The target is Pcc1, a transcription factor from Thalassiosirophycidae.

Target sequence: MSTKDDGVDRQYKCTIHLALPSAQCAQHLRDVISVDKEISDKVVKTISVVKSDEVVEGEEPSEARVLRIQFEATDAKMLRVSVSTTYDMMNVALKCFAEFGA

Starting nanobody, numbered sequentially rather than by an antibody scheme: QVQLVESGGGLVQAGGSLRLSCAASERLSSFLILGWFRQAPGKEREFVAAISRIDGSIDYADSVKGRFTISRDNNKNTISLQMNSLKPEDTAVYYCAASYFYGEGIPEEFFNHWGQGTQVTVSS

Computed backbone of the complex, before any changes:
């Protein structure tokens, strides 16, 4: 829950995805990321947990275990920094989940 | 732990064809992107082809477009690389790779699951 509707034009957009071992892991990571405070009004992140079958033909429905993050930014530099930082955070989380063996 | 195993490499004459397969120790549905890379002697590893499980998009390196085709097999636990019109420059060790990430700007280091490789040698 980090959507901001303040009329600011954030025309640069990007979407990234991460597959997690379970829906519970995906929900936990979403909750952790959602408590991060945004320092800049130039970037808005919208975080949701989705099913992998929403984007894959022919797969059986599965539990929602894909974390989707949609970025909207006022300029390309802020978008790149936000996306890169988020990838780094998600990679750390993946290593933690692998260590615990879920 | 995920293990990826390539097969189908070998020696072939220029103009010939080979089909590589990649099998995983767990379901490939765990990954969002699956692909092939190759490394020729004395060169850096380079991208060959990838398929996304999010939107089904397929991407090829310019050097292989029109000659190579990546696909998922019907059992959905293997991916394949059909290589046609092979050239001596295609000689390399071919690696299967996978990532839990998909999206614009994904860093290469996030392909953190790799096979041991299969040798493809194309003689003139």
């Amino acid at each position: 829950m980090s959507t901001k509707d303040d009329g600011v034009d954030r025309q640069y957009k990007c979407t990234i995805h991460l597959a997690l071992p379970s829906a519970q892991c995906a929900q936990h990571l979403r909750d952790v990321i959602s408590v991060d405070k945004e320092i800049s009004d130039k970037v808005v992140k919208t975080i949701s947990v989705v099913k992998s079958d929403e984007v894959v033909e022919g797969e059986e429905p599965s539990e929602a275990r894909v974390l989707r993050i949609q970025f909207e930014a006022t300029d390309a530099k802020m978008l790149r920094v936000s996306v890169s930082t988020t990838y780094d955070m998600m990679n750390v989380a993946l290593k933690c989940f692998a260590e615990f063996g879920a | 732990q995920v293990q990826l195993v390539e097969s189908g490499g070998g020696l072939v004459q220029a103009g010939g064809s080979l089909r590589l397969s990649c099998a995983a120790s767990e379901r490939l549905s765990s990954f969002l992107i699956l692909g092939w890379f190759r490394q020729a002697p004395g060169k850096e590893r380079e991208f060959v082809a990838a398929i996304s499980r999010i939107d089904g998009s397929i991407d090829y390196a310019d050097s292989v477009k029109g000659r190579f085709t990546i696909s998922r097999d019907n059992n959905k636990n293997t991916i394949s690389l059909q290589m046609n019109s092979l050239k001596p420059e295609d000689t390399a060790v071919y690696y299967c790779a996978a990532s839990y990430f998909y999206g614009e700007g994904i860093p290469e280091e996030f392909f953190n699951h790799w096979g041991q490789g299969t040798q493809v040698t194309v003689s003139s």

Every structure and change in binding described here is computed, not measured.

Problem: If the starting nanobody acquires L32H/Y100I/P107T, which way does binding move?

Solution: Downward, most likely, so the starting design remains the baseline. Binder L32 in CDR1 rests against target H17, L18, A19 and V66. In CDR3, Y100 makes a backbone hydrogen bond to target A19 and touches L94, while P107 leans on target Y87. The mutant cannot be placed reliably, perhaps because it disturbs all three supports at once.

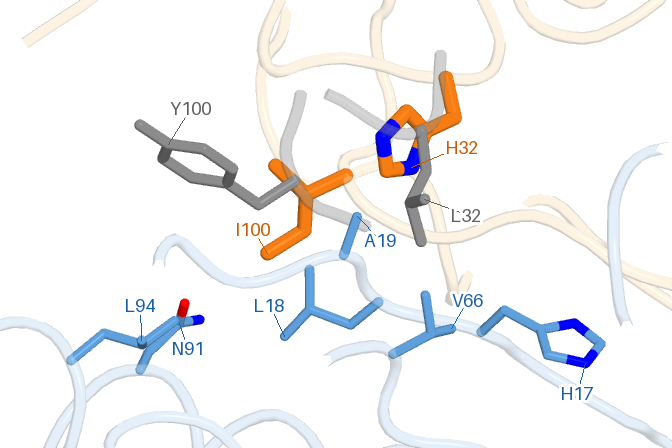
L32H and Y100I near target H17, L18, A19 and L94, with old side chains gray, new ones orange and target residues blue. Each close-up shows one of several predicted models, with close polar atoms joined by dashes; the discussion ignores those that don't recur across predictions.

Problem: How does I54L/Y100R/I106L change binding?

Solution: Predicted binding stays about level, and the baseline stands. In CDR2, L54 keeps the contact with target H17 and adds a backbone bond to D53. Binder F110 also reaches target I16. However, R100 loses target L94 and L106 lets go of Y87, so gains and losses may cancel.

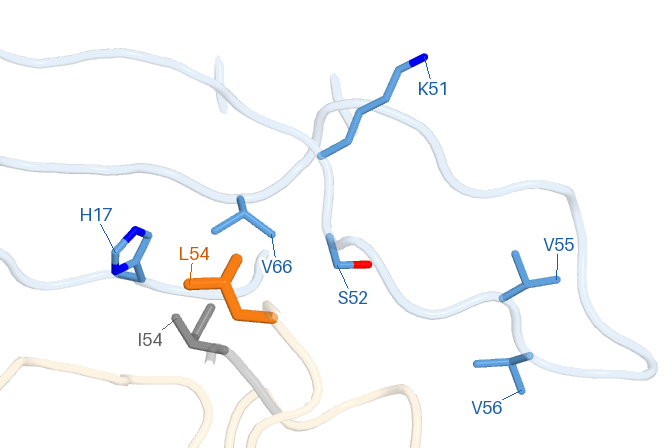
I54L beside target H17, S52 and V66.

Problem: What would you expect R53L/I54S to do to binding?

Solution: Probably weaken it sharply, so neither mutation is kept. Binder R53 only grazes target S52 and V56, whereas I54 sits against H17. No dependable pose emerges. Small, polar serine may leave H17 uncovered, though the leucine could share the blame.

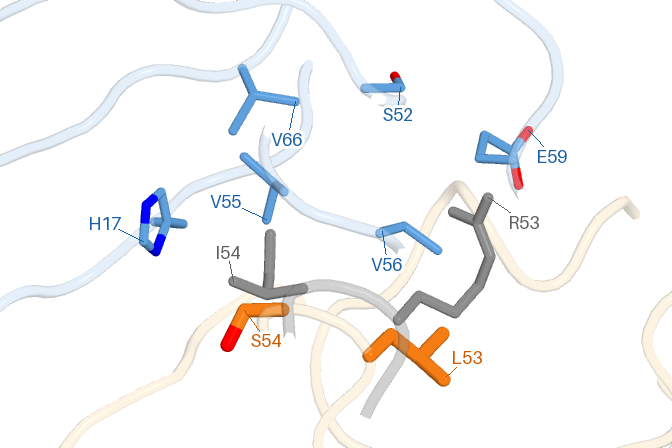
R53L and I54S near target H17, S52 and V56.

Problem: Suppose the baseline gains R53V/F110W. Where does binding go?

Solution: Up, in the prediction, and this candidate becomes the baseline. Binder V53, like the arginine, only brushes the target. In CDR3, F110 touches target Y87 and N91, whereas the larger W110 spans I16, V83 and Y87, although binder I106 loses Y87. Bridging a target strand and helix with one broad ring plausibly helps, but this pair does not separate the two effects.

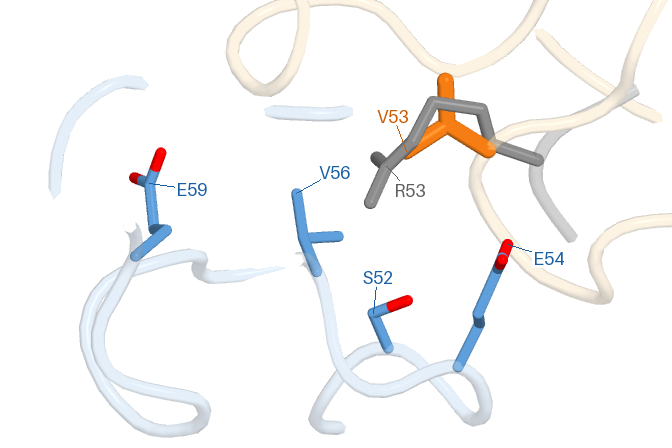
R53V near target S52, E54 and V56.

Problem: What is the effect of S30Y/F111Y on binding?

Solution: Little is predicted, and the baseline is unchanged. Binder Y30 in CDR1 skims target A19 and R65, where serine skims only A19. CDR3 position 111 has no lasting contact with either ring. Neither tyrosine seems to find a surface to settle on.

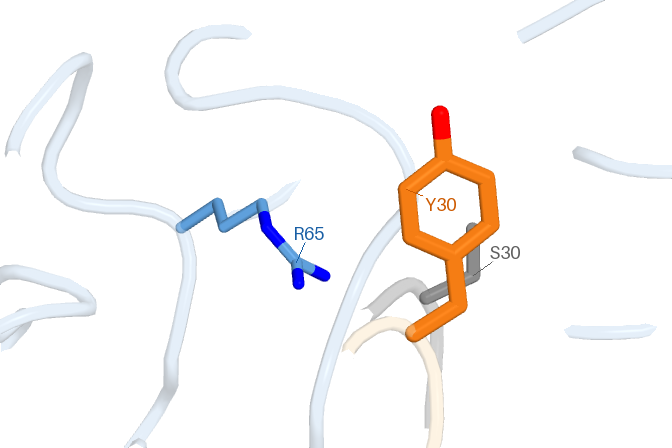
S30Y near target R65.

Problem: What should Y100R/Y102L do to binding strength?

Solution: Probably reduce it greatly, and the pair is dropped. These CDR3 tyrosines bond backbone to backbone with A19 and H17 on a target strand. Other side chains could in principle keep such bonds, but the mutant has no trustworthy pose. The tyrosines may help hold the loop in register.

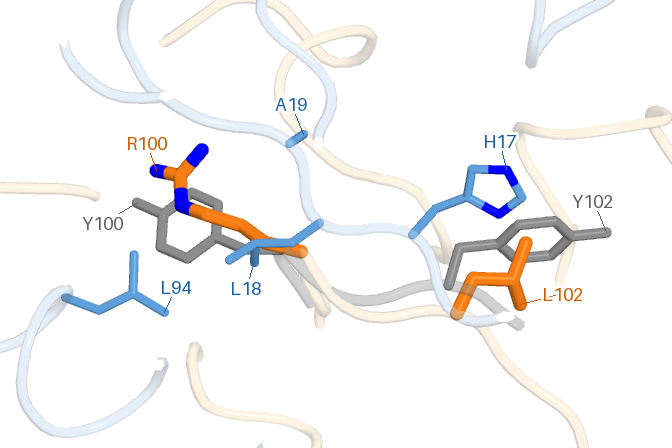
Y100R and Y102L along target H17, L18 and A19, near L94.

Problem: With I54L alone, which way does binding move?

Solution: Most likely upward, making this the baseline. Binder I54 touches target H17 and forms backbone bonds with D53 and E54. Leucine keeps H17 and adds S52, though those bonds are absent from this model. Branching farther from the backbone may suit the spot, but the contacts only partly explain the gain.

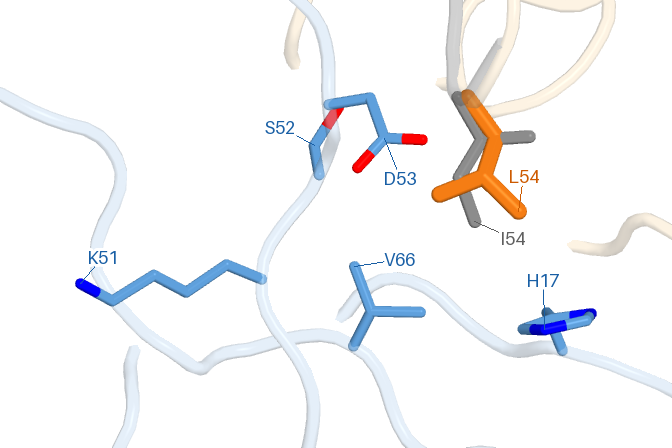
I54L among target H17, S52 and D53.

Problem: How does Y100R by itself alter binding?

Solution: It erodes predicted binding, so the tyrosine stays. Binder R100 keeps both the backbone bond to target A19 and the contact with L94, and framework R72 now touches target E54. The contacts do not explain the decline. A flexible, charged chain may simply suit the nonpolar L94 less well than a ring does.

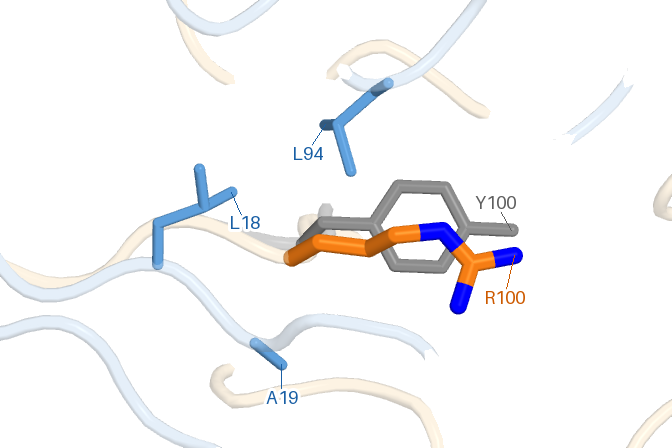
Y100R beside target L18, A19 and L94.

Problem: What would you expect from G103I/F111Y?

Solution: Probably stronger binding, and both mutations join the baseline. Binder G103 in CDR3 hardly reaches target T15 and I16, while isoleucine supplies a hydrophobic side chain that lies against C14. Binder position 111 still makes no stable contact. That points toward I103, although it is never tried alone.

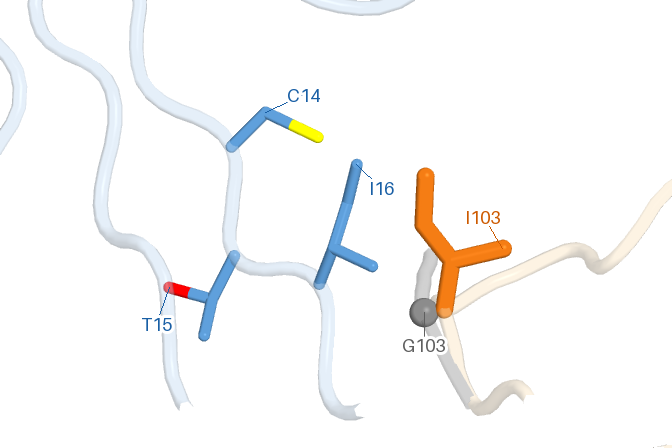
G103I beside target C14, T15 and I16.

Problem: If the baseline takes on L54V/F101Y, where does binding head?

Solution: Steeply downward, by prediction, and the baseline holds. Binder L54 covers target H17, and F101 in CDR3 nestles among target L18, Y87, M90 and L94. The mutant yields no convincing complex. Tyrosine may force a hydroxyl into that greasy pocket, and valine may be too short to cover H17.

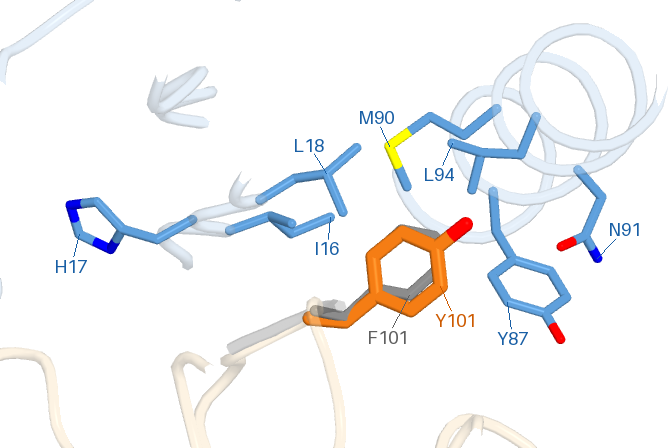
F101Y among target L18, Y87, M90 and L94.

Problem: How does V53R/Y100N affect binding?

Solution: It is expected to weaken binding severely, so it is discarded. Binder V53 hydrogen bonds through its backbone to target S52, and Y100 holds target A19 and L94. The mutant's placement is uncertain. Short, polar asparagine seems a poor partner for L94, but the returning arginine may matter too.

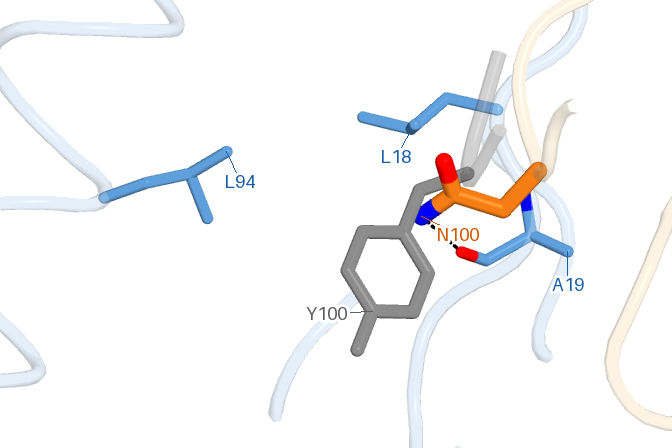
Y100N near target L18, A19 and L94.

Problem: What is S30I/L54I/Y102E likely to do to binding?

Solution: Probably strengthen it, and all three carry forward. Binder E102 keeps the backbone bond to target H17 and adds another hydrogen bond to it, a natural pairing for carboxylate and histidine. I30 remains peripheral, while neighboring S29 gains target V56. I54 keeps H17 but gives up the backbone bonds to target S52, D53 and E54 seen in the baseline's model. The glutamate is an appealing explanation, though not an isolated one.

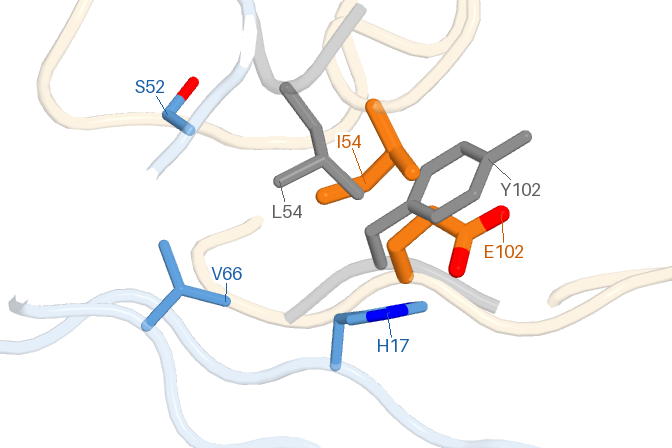
L54I and Y102E near target H17, S52 and V66.

Problem: Given I33T/W110G, which direction does binding take?

Solution: Downward, most likely, so the baseline is retained. CDR1 position 33 has no persistent target contact either way. Glycine at 110 abandons target I16 and V83 and scarcely meets Y87. Binder F101 picks up I16, apparently too little to replace the tryptophan, and S29 loses target V56.

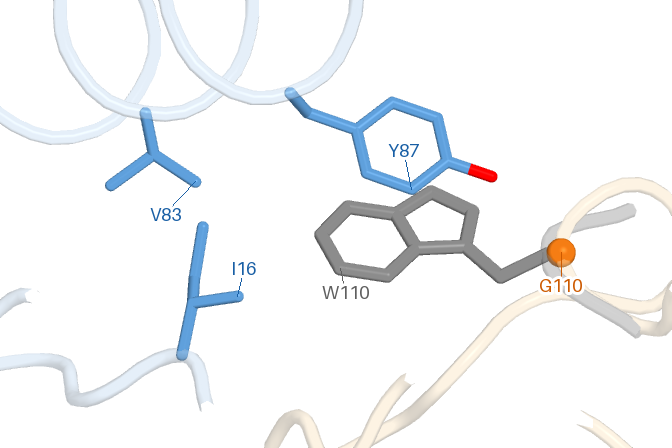
W110G opposite target I16, V83 and Y87.

Problem: How does binding respond to S29N/I30R?

Solution: It is predicted to stay roughly as is, and the pair is not adopted. Binder S29 touches target V56 and hydrogen bonds to E59 and R65, whereas asparagine only rests on E59. R30 stays at the margin, and framework N74 loses its bond to target E54. These polar links to target loops may be cheap to trade for water.

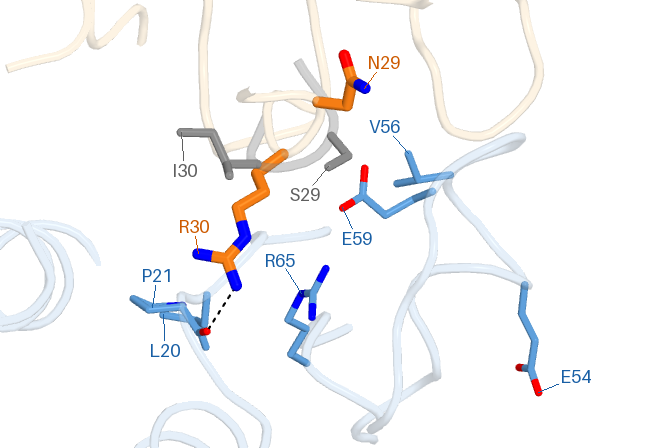
S29N and I30R near target V56, E59 and R65.

Problem: What might S29Q/I54L do to binding?

Solution: Probably very little, leaving the baseline in place. Binder Q29 keeps the backbone bond to target R65 but loses V56 and E59, and N74 again releases target E54. L54 adds target S52 alongside H17. Leucine's earlier benefit may be offset here, or may depend on its surroundings.

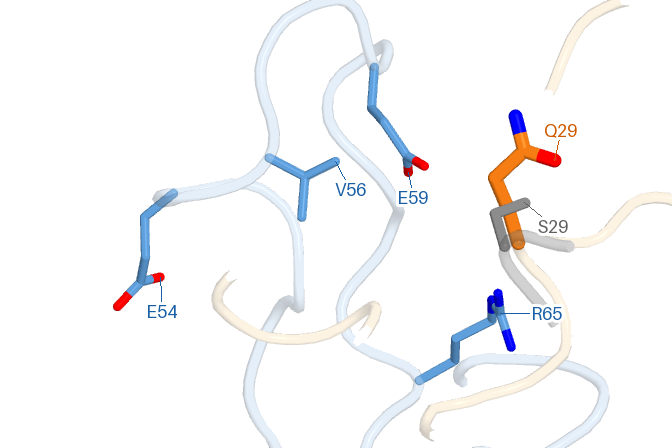
S29Q near target V56, E59 and R65.

Problem: If the baseline acquires Y100M/E109M/W110I, how does binding shift?

Solution: Far downward, in the model, and the candidate is set aside. Binder E109 in CDR3 only grazes target Y87, but Y100 and W110 cover L94 and the I16, V83 and Y87 patch. No reliable pose remains. Losing both rings is the likely cause, even though their replacements are hydrophobic.

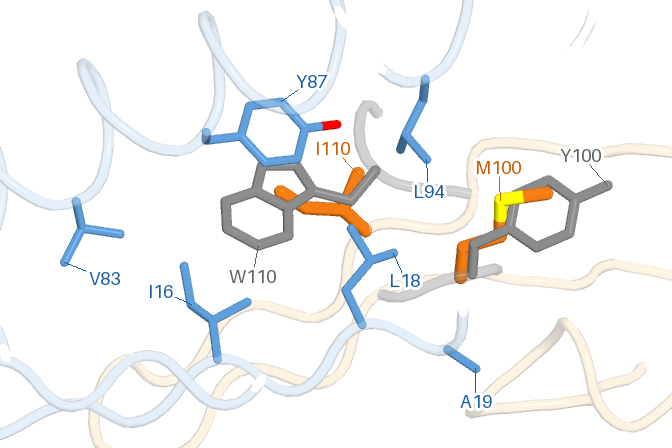
Y100M and W110I near target I16, A19, V83, Y87 and L94.

Problem: How does W110F change binding?

Solution: It lowers predicted binding, so tryptophan stays. Phenylalanine keeps target Y87 but falls short of I16 and V83. Binder S29, N74 and F101 also lose contacts with target V56, E54 and N91, respectively. This single mutation suggests that ring size matters here, and supports a role for W110 in the earlier R53V/F110W gain.

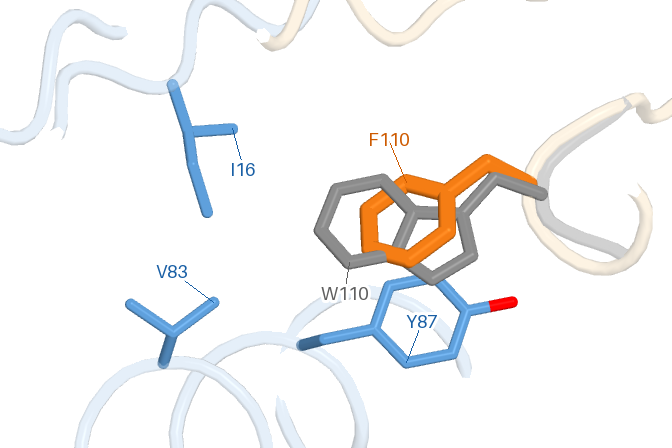
W110F facing target I16, V83 and Y87.

The best design overall carries S30I/R53V/Y102E/G103I/F110W/F111Y. It has a confidently modelled interface and is predicted to bind far better than the starting nanobody.

Final sequence: QVQLVESGGGLVQAGGSLRLSCAASERLSIFLILGWFRQAPGKEREFVAAISVIDGSIDYADSVKGRFTISRDNNKNTISLQMNSLKPEDTAVYYCAASYFEIEGIPEEWYNHWGQGTQVTVSS

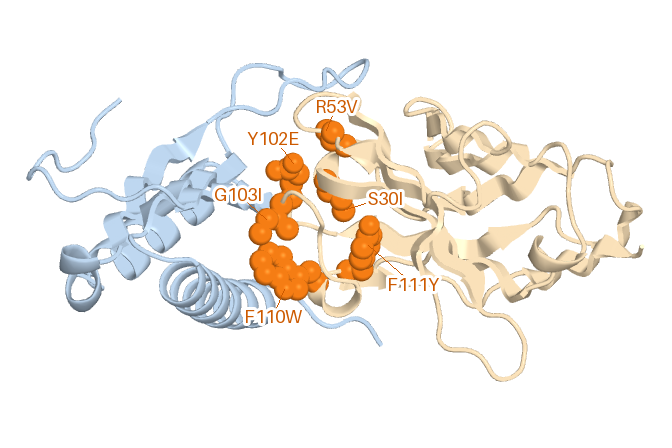
The final complex, with the target pale blue, the binder pale orange and side chains that differ from the start as orange spheres.

For this target, the predictions favor a CDR3 that pairs its backbone with target H17 and A19 while covering the neighboring hydrophobic surface. They favor tyrosine at binder 100 against target L94, phenylalanine at 101 among L18, Y87, M90 and L94, and tryptophan at 110 across I16, V83 and Y87. Glutamate at 102 for target H17 and isoleucine at 103 for C14 and I16 also look useful, though both arrive with other mutations.

Around target H17, the models favor leucine at binder 32 and isoleucine or leucine at 54. Binder R27 and R72 form salt bridges with target E59 and E54, but their value is untested, while positions 29, 30 and 111 appear tolerant. The changes to avoid are arginine at 100, a smaller side chain at 110, and combinations that disturb several core contacts at once.